# Antibody variants against the MGS-like domain of carbamoyl phosphate synthase

Target, the MGS-like domain of the carbamoyl phosphate synthase large chain from Streptococcus pneumoniae serotype 4: LHLPTFGNVVFTIADDAKEEALNLARRFQNIGYGILATEGTAAFFASHGLQAQPVGKIGDDDKDIPSFVRKGRIQAIINTVGTKRTADEDGEQIRRSAIEHGVPLFTALDTANAMLKVLESRSFVTEAI

Starting antibody Fv: VH: QVQLQESGPGLVKPSETLSLTCTVSGFSVNEYDLHWVRQAPGKGLEWLGVIDDDGGTEYNTPFTSRLTISVDTSKNQFSLKLSSVTAADTAVYYCARRYKRALGHWGQGTLVTVSS VL: EIVLTQSPDFQSVTPKEKVTITCRASYSVFKSLHWYQQKPDQSPKLLIKHISELESGIPSRFSGSGSGTDFTLTINSLEAEDAATYYCQQSDSRPLTFGQGTKLEIK

The predicted pose of the binder on its target:
């Protein structure tokens, strides 16, 4: 089995979705993606045995999500808002950055899961050759 | 200590290329985003462009066809070339270094006059 | 491109008075709004980054406030040495842009 290297996926996940997101993050990692996450999400992943590189809040030029997006280091962003609506200035800034640079943005885990299933099937298709 | 110093000719003829160098100390040119900003006499500040720490460049829209920013790591310098200059390009030119998304460190500036 | 509009363009001020300079962005710059002071024949000097974070060595009479699109630089009790031109600048998106500047003079 030979898995291609795809780059990095960023997770910024509301508390009520972190367990479901963990399953997705493991699956992305299994097919060769690097996993980046905001501090709260990264801490949750680490407590469940998944090492993700933490990324900083907006304003840290070298280590924040919009900076990584601008520099081409992020292949997809998985960003959930919680079930309660609150003001989300950081999330809005991340979404705008993703759109501006053409980075796929998933705001629902079901949509991210559907894309992941396609990627997983591609990882095993080339064996016939 | 972080220092930046612009150098280059003070007088450039119209239609020629303006060429400036910024010599830096206290850091390496490939560690930070490095910017050029200019200020026409009596006017405000105008951002020209940047070279990122990974070598990527981005230029302000009016300058995309005329501006080149480059880095020389062996000399710890980065440079600006602006082609096809006119009198409108007369300005004080500053190099600056990023600090927490702001421009925290500036050179002293060098006046470039475009005149026949 | 994000346009920053400062107000006023010019102000003549008596020492010890409070001075307020405003900066309005054409689109949200979130927290990526910075203030610079420029004295004649000098390079700009960063005063405040990220709306309200005062730089080391800057007197506490300077403060910044605002959010999103509307920002304010305040100088409480103006000193003679504060005569300068002040610029706001955004770094949320490229191209980076500056306000047109506000010149303060001492009466």
């Amino acid at each position: 089995l030979h898995l291609p290297t795809f780059g990095n996926v960023v997770f910024t996940i509301a508390d009520d979705a972190k367990e479901e997101a963990l399953n997705l993050a493991r699956r992305f990692q299994n097919i060769g993606y690097g996993i980046l996450a905001t501090e709260g999400t990264a801490a949750f992943f680490a407590s469940h045995g998944l090492q993700a590189q933490p990324v900083g809040k907006i304003g840290d030029d070298d280590k924040d999500i919009p900076s990584f997006v601008r520099k081409g280091r992020i292949q997809a962003i998985i960003n959930t808002v919680g079930t309660k609506r609150t003001a989300d200035e950081d999330g809005e800034q991340i979404r705008r950055s993703a759109i501006e640079h053409g980075v796929p943005l998933f705001t629902a885990l079901d949509t991210a899961n559907a894309m992941l299933k396609v990627l997983e099937s591609r990882s095993f298709v080339t064996e016939a050759i | 200590q972080v220092q930046l110093q612009e150098s280059g000719p003070g007088l450039v003829k119209p239609s020629e290329t303006l060429s400036l160098t910024c010599t830096v100390s206290g850091f390496s040119v490939n560690e930070y985003d490095l910017h050029w900003v200019r200020q026409a006499p009596g006017k405000g500040l105008e951002w020209l462009g940047v070279i990122d720490d990974d070598g990527g460049t981005e230029y302000n829209t009016p300058f995309t066809s005329r501006l080149t920013i480059s880095v020389d790591t062996s000399k710890n310098q980065f440079s600006l070339k602006l082609s096809s200059v006119t009198a409108a390009d007369t300005a004080v030119y500053y190099c600056a270094r990023r600090y927490k998304r702001a421009l925290g460190h500036w050179g002293q500036g060098t006046l470039v006059t475009v005149s026949s | 491109e994000i346009v920053l509009t400062q107000s006023p363009d010019f102000q003549s001020v008596t020492p010890k008075e409070k001075v307020t300079i405003t900066c309005r962005a054409s689109y949200s710059v979130f927290k990526s709004l910075h203030w610079y002071q420029q004295k004649p024949d000098q390079s700009p000097k960063l005063l405040i980054k990220h709306i309200s974070e005062l730089e080391s060595g800057i007197p506490s009479r300077f403060s910044g406030s605002g959010s999103g699109t509307d920002f304010t630089l305040t100088i409480n009790s103006l000193e003679a040495e504060d005569a300068a031109t002040y610029y706001c600048q955004q770094s949320d998106s490229r191209p980076l842009t500056f306000g047109q500047g506000t010149k303060l003079e001492i009466k």

The site on the target includes a largely acidic loop from Ile58 to Asp64, a neighbouring stretch bearing Phe68, Arg70, Lys71 and Arg73, and a helical face formed by Glu89, Glu92, Gln93 and Arg96.

All structures and binding effects here are computed, not measured in a laboratory. Antibody residues are marked VH or VL, and unmarked residues belong to the target. Numbering runs sequentially along each chain.

## 1. VH D52Y

VH Asp52 lies in CDR-H2. Its contacts are unknown because the starting design cannot be placed reliably on the target. Does tyrosine here make a better binder?

Result: No, it is predicted to make a worse one. The variant's placement is also uncertain, so no contact explains the loss.

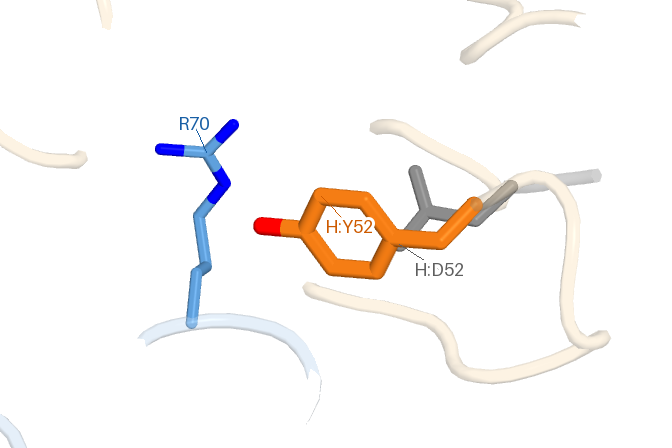
VH D52Y beside Arg70, with the old side chain gray, the new one orange and the target blue. Dashes in these pictures mark polar contacts in a single prediction; the discussion ignores those that don't recur across predictions.

## 2. VL Y27I

VL Tyr27, in CDR-L1, likewise has no known partner. What is the net effect of the smaller, nonpolar isoleucine?

Result: A net gain in predicted binding, and the substitution is carried forward. The antibody now takes a definite position, but VL Ile27 only grazes Arg96, too little to explain the gain.

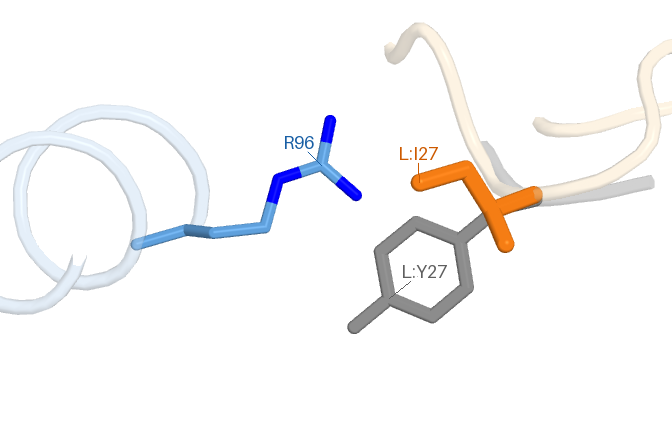
VL Y27I with target Arg96.

## 3. VL F30H

In the best design so far, VL Phe30 of CDR-L1 rests against Glu89, Glu92, Gln93 and Arg96. Does histidine strengthen the antibody's hold?

Result: No, predicted binding gets weaker, and the placement becomes uncertain. Long polar side chains offer nonpolar stems for a ring to lie on, and the smaller, more polar histidine may cover them less well.

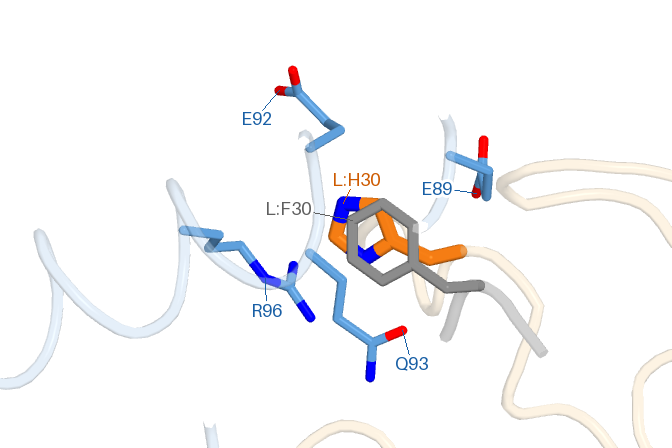
VL F30H with target Glu89, Glu92, Gln93 and Arg96.

## 4. VL S28W/F30L

The backbone of VL Ser28 hydrogen-bonds to Arg96, while VL Phe30 covers the helical face. Do tryptophan and leucine, respectively, make a better binder?

Result: No, a far worse one is predicted, with no dependable binding position. Added bulk, loss of the phenyl ring or both could be responsible.

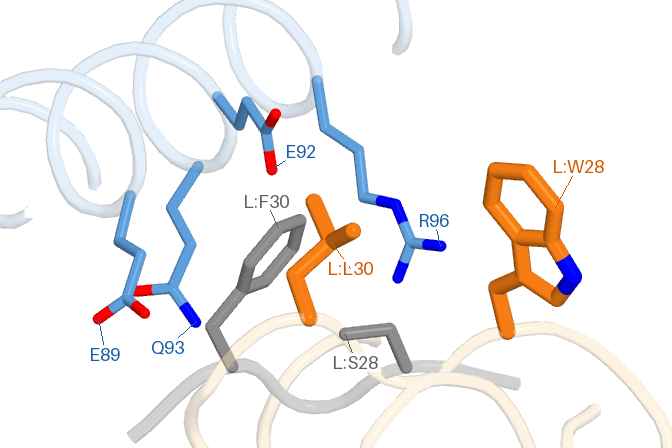
VL S28W/F30L with target Glu89, Glu92, Gln93 and Arg96.

## 5. VH D52F/K100A

VH Asp52 forms a salt bridge with Arg70 and leans on Lys71. VH Lys100, in CDR-H3, hydrogen-bonds to the Asp60 backbone. What is the net effect of replacing them with phenylalanine and alanine?

Result: A large net loss in predicted binding, with the new contacts unresolved. Removing an acid from a basic patch is a plausible cause, though the two substitutions are not separated here.

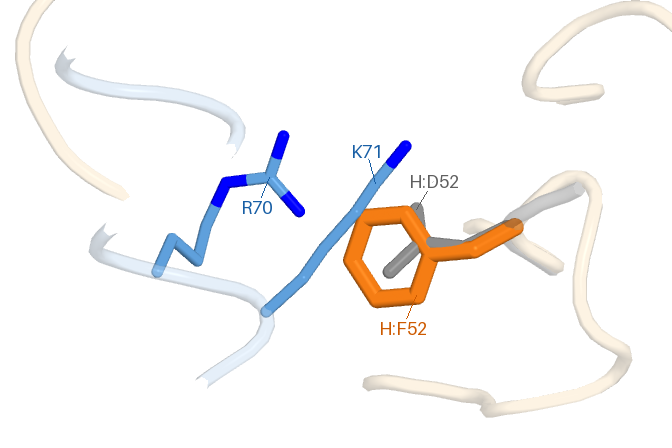
VH D52F laid onto the earlier design's pose, with target Arg70 and Lys71.

## 6. VL F30M/R94S

VL Phe30 lies on the helical face, and VL Arg94 of CDR-L3 presses against Arg70 despite their like charges. Do methionine and serine strengthen the hold?

Result: No, computed binding gets much weaker, and no clear arrangement emerges. Lost packing at either position may outweigh any relief from repulsion.

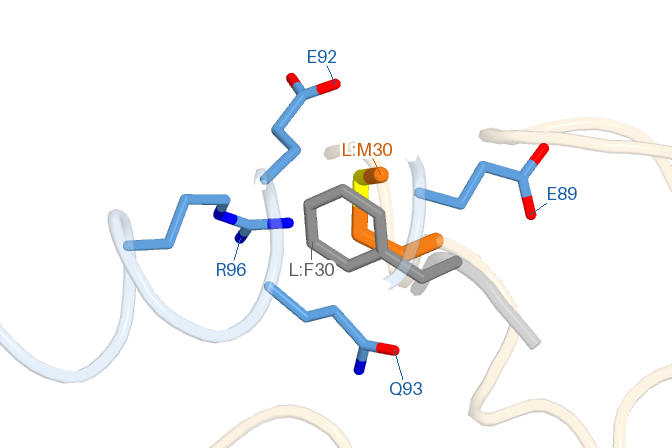
VL F30M with target Glu89, Glu92, Gln93 and Arg96.

## 7. VL K31G

VL Lys31, in CDR-L1, just brushes Glu89. Does glycine make a better binder?

Result: No, the prediction is a worse one, uncertainly placed. That faint contact hardly explains it, but glycine may loosen the loop carrying VL Phe30.

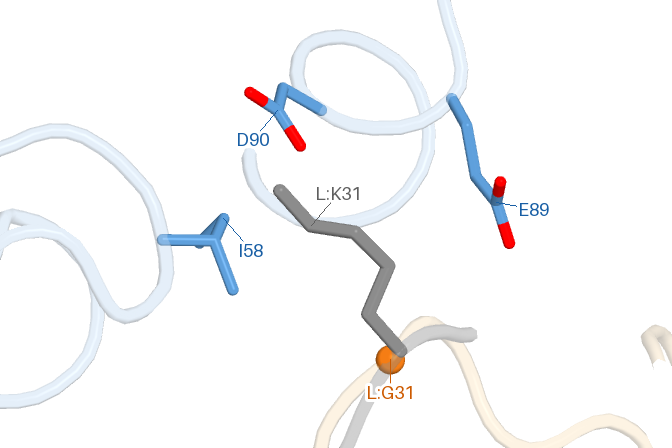
VL K31G laid onto the earlier design's pose, with target Ile58, Glu89 and Asp90.

## 8. VL F30L

VL Phe30 spans Glu89, Glu92, Gln93 and Arg96. What is the net effect of leucine on its own?

Result: A large net loss in modelled binding, with no settled position. This substitution is therefore damaging even without the tryptophan of variant 4. Hydrophobicity alone seems insufficient, perhaps because a branched chain cannot match a flat ring.

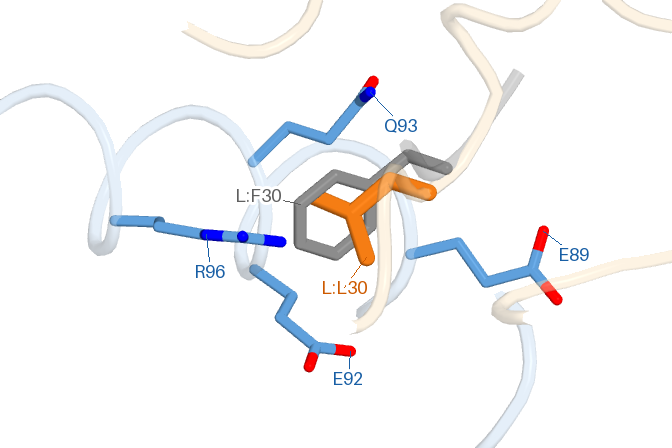
VL F30L with target Glu89, Glu92, Gln93 and Arg96.

## 9. VL F30R

The partners of VL Phe30 include two acids, Glu89 and Glu92, and the basic Arg96. Does arginine strengthen the hold?

Result: No, predicted binding gets far weaker, and no contacts can be assigned. Any attraction to the glutamates apparently fails to replace the ring's packing.

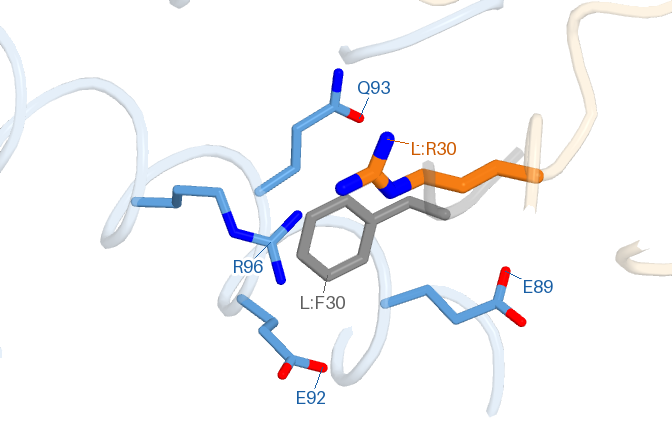
VL F30R with target Glu89, Glu92, Gln93 and Arg96.

## 10. VH K100S

VH Lys100 reaches the backbone of Asp60 with a hydrogen bond. Does the much shorter serine make a better binder?

Result: No, predicted binding is about the same, and lysine stays. VH Ser100 makes no consistent contact with the target, which suggests that the hydrogen bond contributes little.

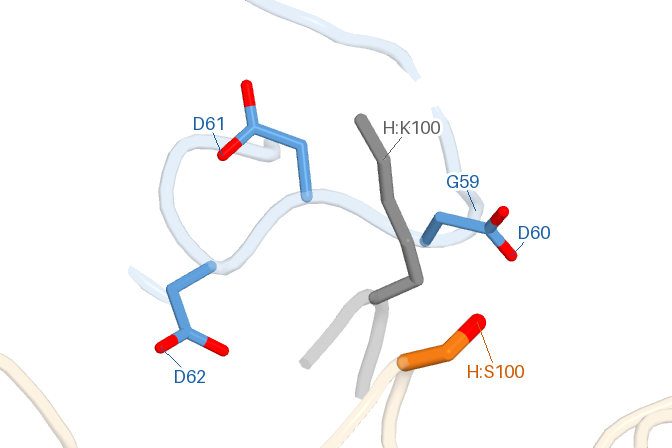
VH K100S with target Gly59, Asp60, Asp61 and Asp62.

## 11. VH D52E/D53L

VH Asp52 pairs with Arg70 and touches Lys71, while VH Asp53 forms salt bridges with Lys71 and Arg73. What is the net effect of glutamate and leucine at these CDR-H2 positions?

Result: A large net loss in computed binding, leaving the geometry unclear. The longer acid may fit poorly, or leucine may give up salt bridges without adding enough packing. The pair cannot distinguish these causes.

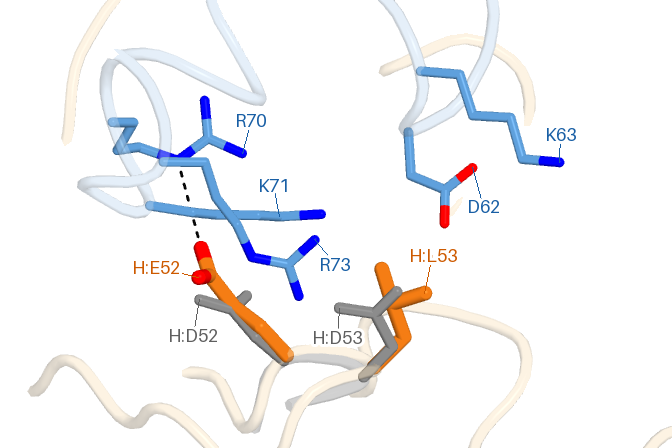
VH D52E/D53L with target Asp62, Lys63, Arg70, Lys71 and Arg73.

## 12. VH R98T/VL S32L

VH Arg98 of CDR-H3 sits against Asp62, and VL Ser32 of CDR-L1 scarcely reaches Gln93. Do threonine and leucine strengthen the hold?

Result: Yes, predicted binding strengthens, and both join the best design so far. VH Thr98 keeps the Asp62 contact and adds a hydrogen bond to it, while VL Leu32 skims Gly59 and Gln93. Elsewhere, VH Asp54 meets Arg73, and VH Asp33 settles against Asp62 despite their like charges.

The compact threonine may let the acidic loop sit closer, but neither substitution can take the credit alone.

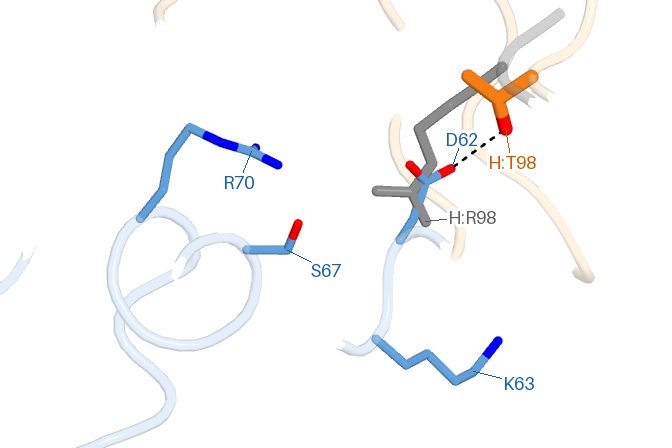
VH R98T with target Asp62, Lys63, Ser67 and Arg70.

## 13. VH D33K/T98K

VH Asp33, in CDR-H1, touches Asp62 and forms a salt bridge with Lys71. VH Thr98 hydrogen-bonds to Asp62. Do two lysines near this target acid make a better binder?

Result: No, a far worse one is predicted, with no trustworthy placement. The long side chains may crowd the loop, and VH Lys33 could repel Lys71.

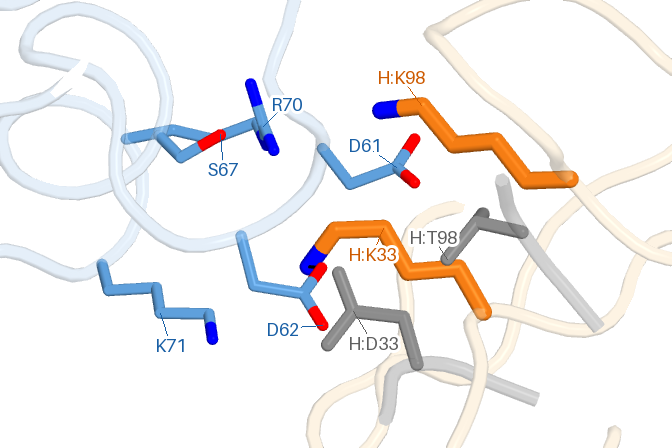
VH D33K/T98K with target Asp61, Asp62, Ser67, Arg70 and Lys71.

## 14. VL I27Y

VL Ile27 makes glancing contact with Arg96. What is the net effect of restoring the original tyrosine?

Result: Essentially no net effect on predicted binding, so isoleucine stays. Tyrosine touches Arg96 just as lightly, and VH Asp54 loses its packing against Arg73. The advantage of isoleucine in variant 2 seems to depend on the rest of the design.

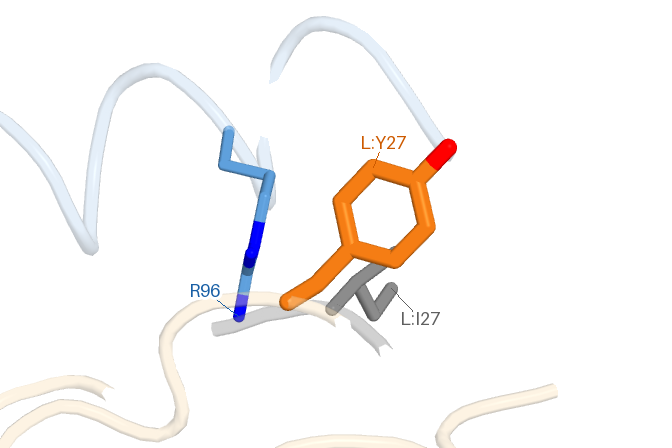
VL I27Y with target Arg96.

## 15. VH D53W

VH Asp53 forms salt bridges with Lys71 and Arg73. Does tryptophan strengthen the hold?

Result: Yes, modelled binding strengthens, and the substitution is kept. VH Trp53 lies against Lys63 and Phe68. Lys71 now pairs with VH Asp52 and VH Asp54 and leaves VH Asp33, which gains a backbone hydrogen bond to Asp62. Packing is lost between VH Asp54 and Arg73, and between VH Lys100 and Asp60.

The broad ring probably buries nonpolar surface while neighbouring acids take over the charge pairing.

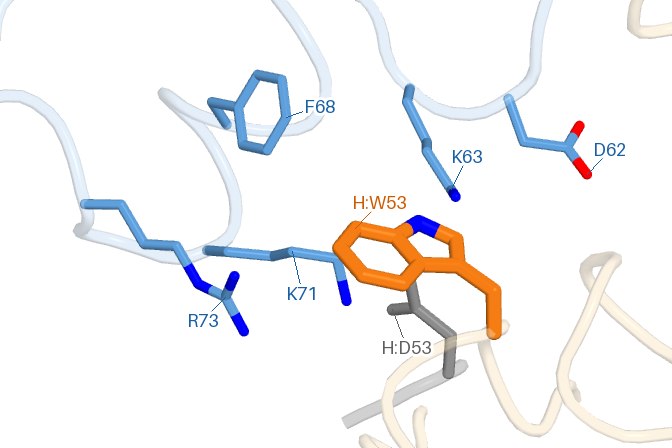
VH D53W with target Asp62, Lys63, Phe68, Lys71 and Arg73.

## 16. VL F30L/D92S

VL Phe30 now covers Glu92, Gln93 and Arg96. VL Asp92, in CDR-L3, hydrogen-bonds to Gln93 and forms a salt bridge with Arg96. Do leucine and serine make a better binder?

Result: No, a far worse one is predicted. VL Leu30 contacts Glu89, Glu92 and Gln93 but misses Arg96. VL Ser92 hydrogen-bonds to Gln93 and Arg96 but offers no charge, and VL His50 loses its hydrogen bond to the Gly59 backbone.

Poorer engagement of Arg96 may be the cause. Since leucine alone is so costly in variant 8, the serine's share is unknown.

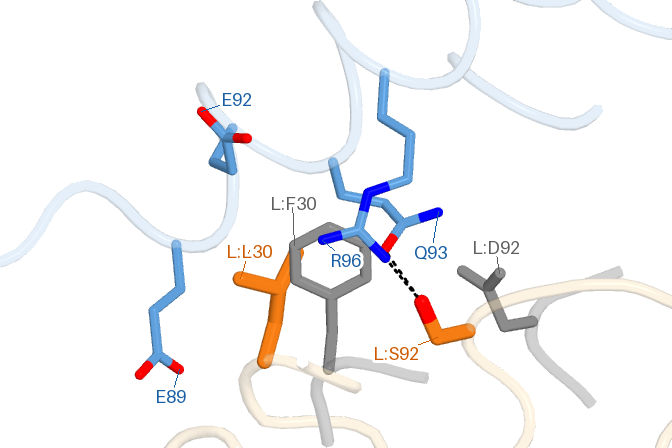
VL F30L/D92S with target Glu89, Glu92, Gln93 and Arg96.

## 17. VL R94E

VL Arg94 lies against Arg70, bringing two positive charges together. What is the net effect of reversing its charge with glutamate?

Result: A large net loss in predicted binding. VL Glu94 keeps the contact and forms a salt bridge with Arg70, but VH Asp52 loses its own bridge to that residue. Lys71 trades VH Asp54 for VH Asp33, and VH Arg101 ends up near the like-charged Arg70. The new pair appears to disrupt a more valuable network.

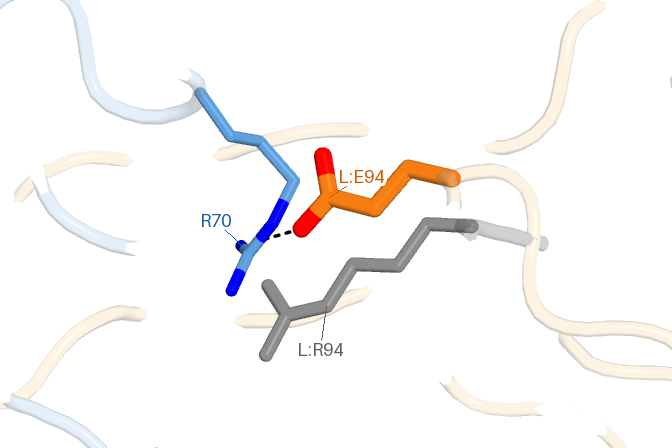
VL R94E with target Arg70.

## The best design overall

Variant 15 is the best design, carrying VH D53W/R98T and VL Y27I/S32L. It is predicted to bind far better than the start, with moderate confidence in the modelled interface.

Its sequence: VH: QVQLQESGPGLVKPSETLSLTCTVSGFSVNEYDLHWVRQAPGKGLEWLGVIDWDGGTEYNTPFTSRLTISVDTSKNQFSLKLSSVTAADTAVYYCARTYKRALGHWGQGTLVTVSS VL: EIVLTQSPDFQSVTPKEKVTITCRASISVFKLLHWYQQKPDQSPKLLIKHISELESGIPSRFSGSGSGTDFTLTINSLEAEDAATYYCQQSDSRPLTFGQGTKLEIK

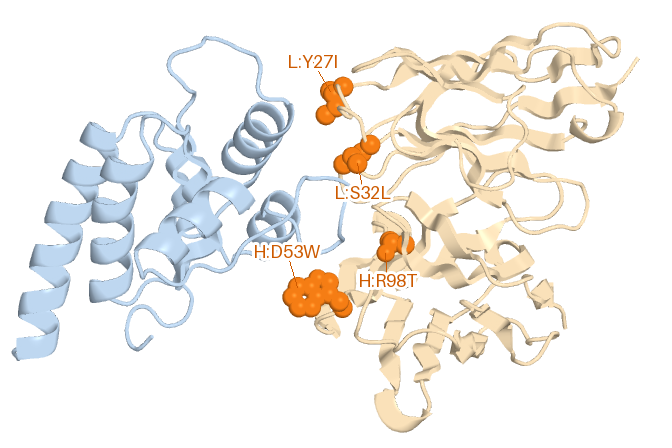
The whole final complex, with the target pale blue, the antibody pale orange and side chains that differ from the start as orange spheres.

## What this target wants from a binder

On the helical face, the predictions favor phenylalanine at VL 30, where histidine, leucine and arginine each do worse. Around that ring, VL Asp92 engages Gln93 and Arg96, and the VL Ser28 backbone also bonds to Arg96.

At the basic patch of Arg70, Lys71 and Arg73, the favored design presents the acids VH Asp52, VH Asp54 and VH Glu58, although the last two are never varied. Among them, a large aromatic side chain, VH Trp53, covers Lys63 and Phe68.

At the acidic loop, the small, polar VH Thr98 meets Asp62 alongside VH Asp33, though its benefit is seen only together with VL Leu32. VH Arg101 pairs with Asp64, while VL Lys31 and VL His50 bond to the backbones of Ile58 and Gly59. VH 100 tolerates serine, and VL 27 accepts tyrosine or isoleucine in a later design.

The predictions argue against glycine at VL 31, aromatic rings at VH 52, and lysines at VH 33 and VH 98 together. They also favor keeping arginine over glutamate at VL 94, so check which partners a target residue already has before offering it a new opposite charge.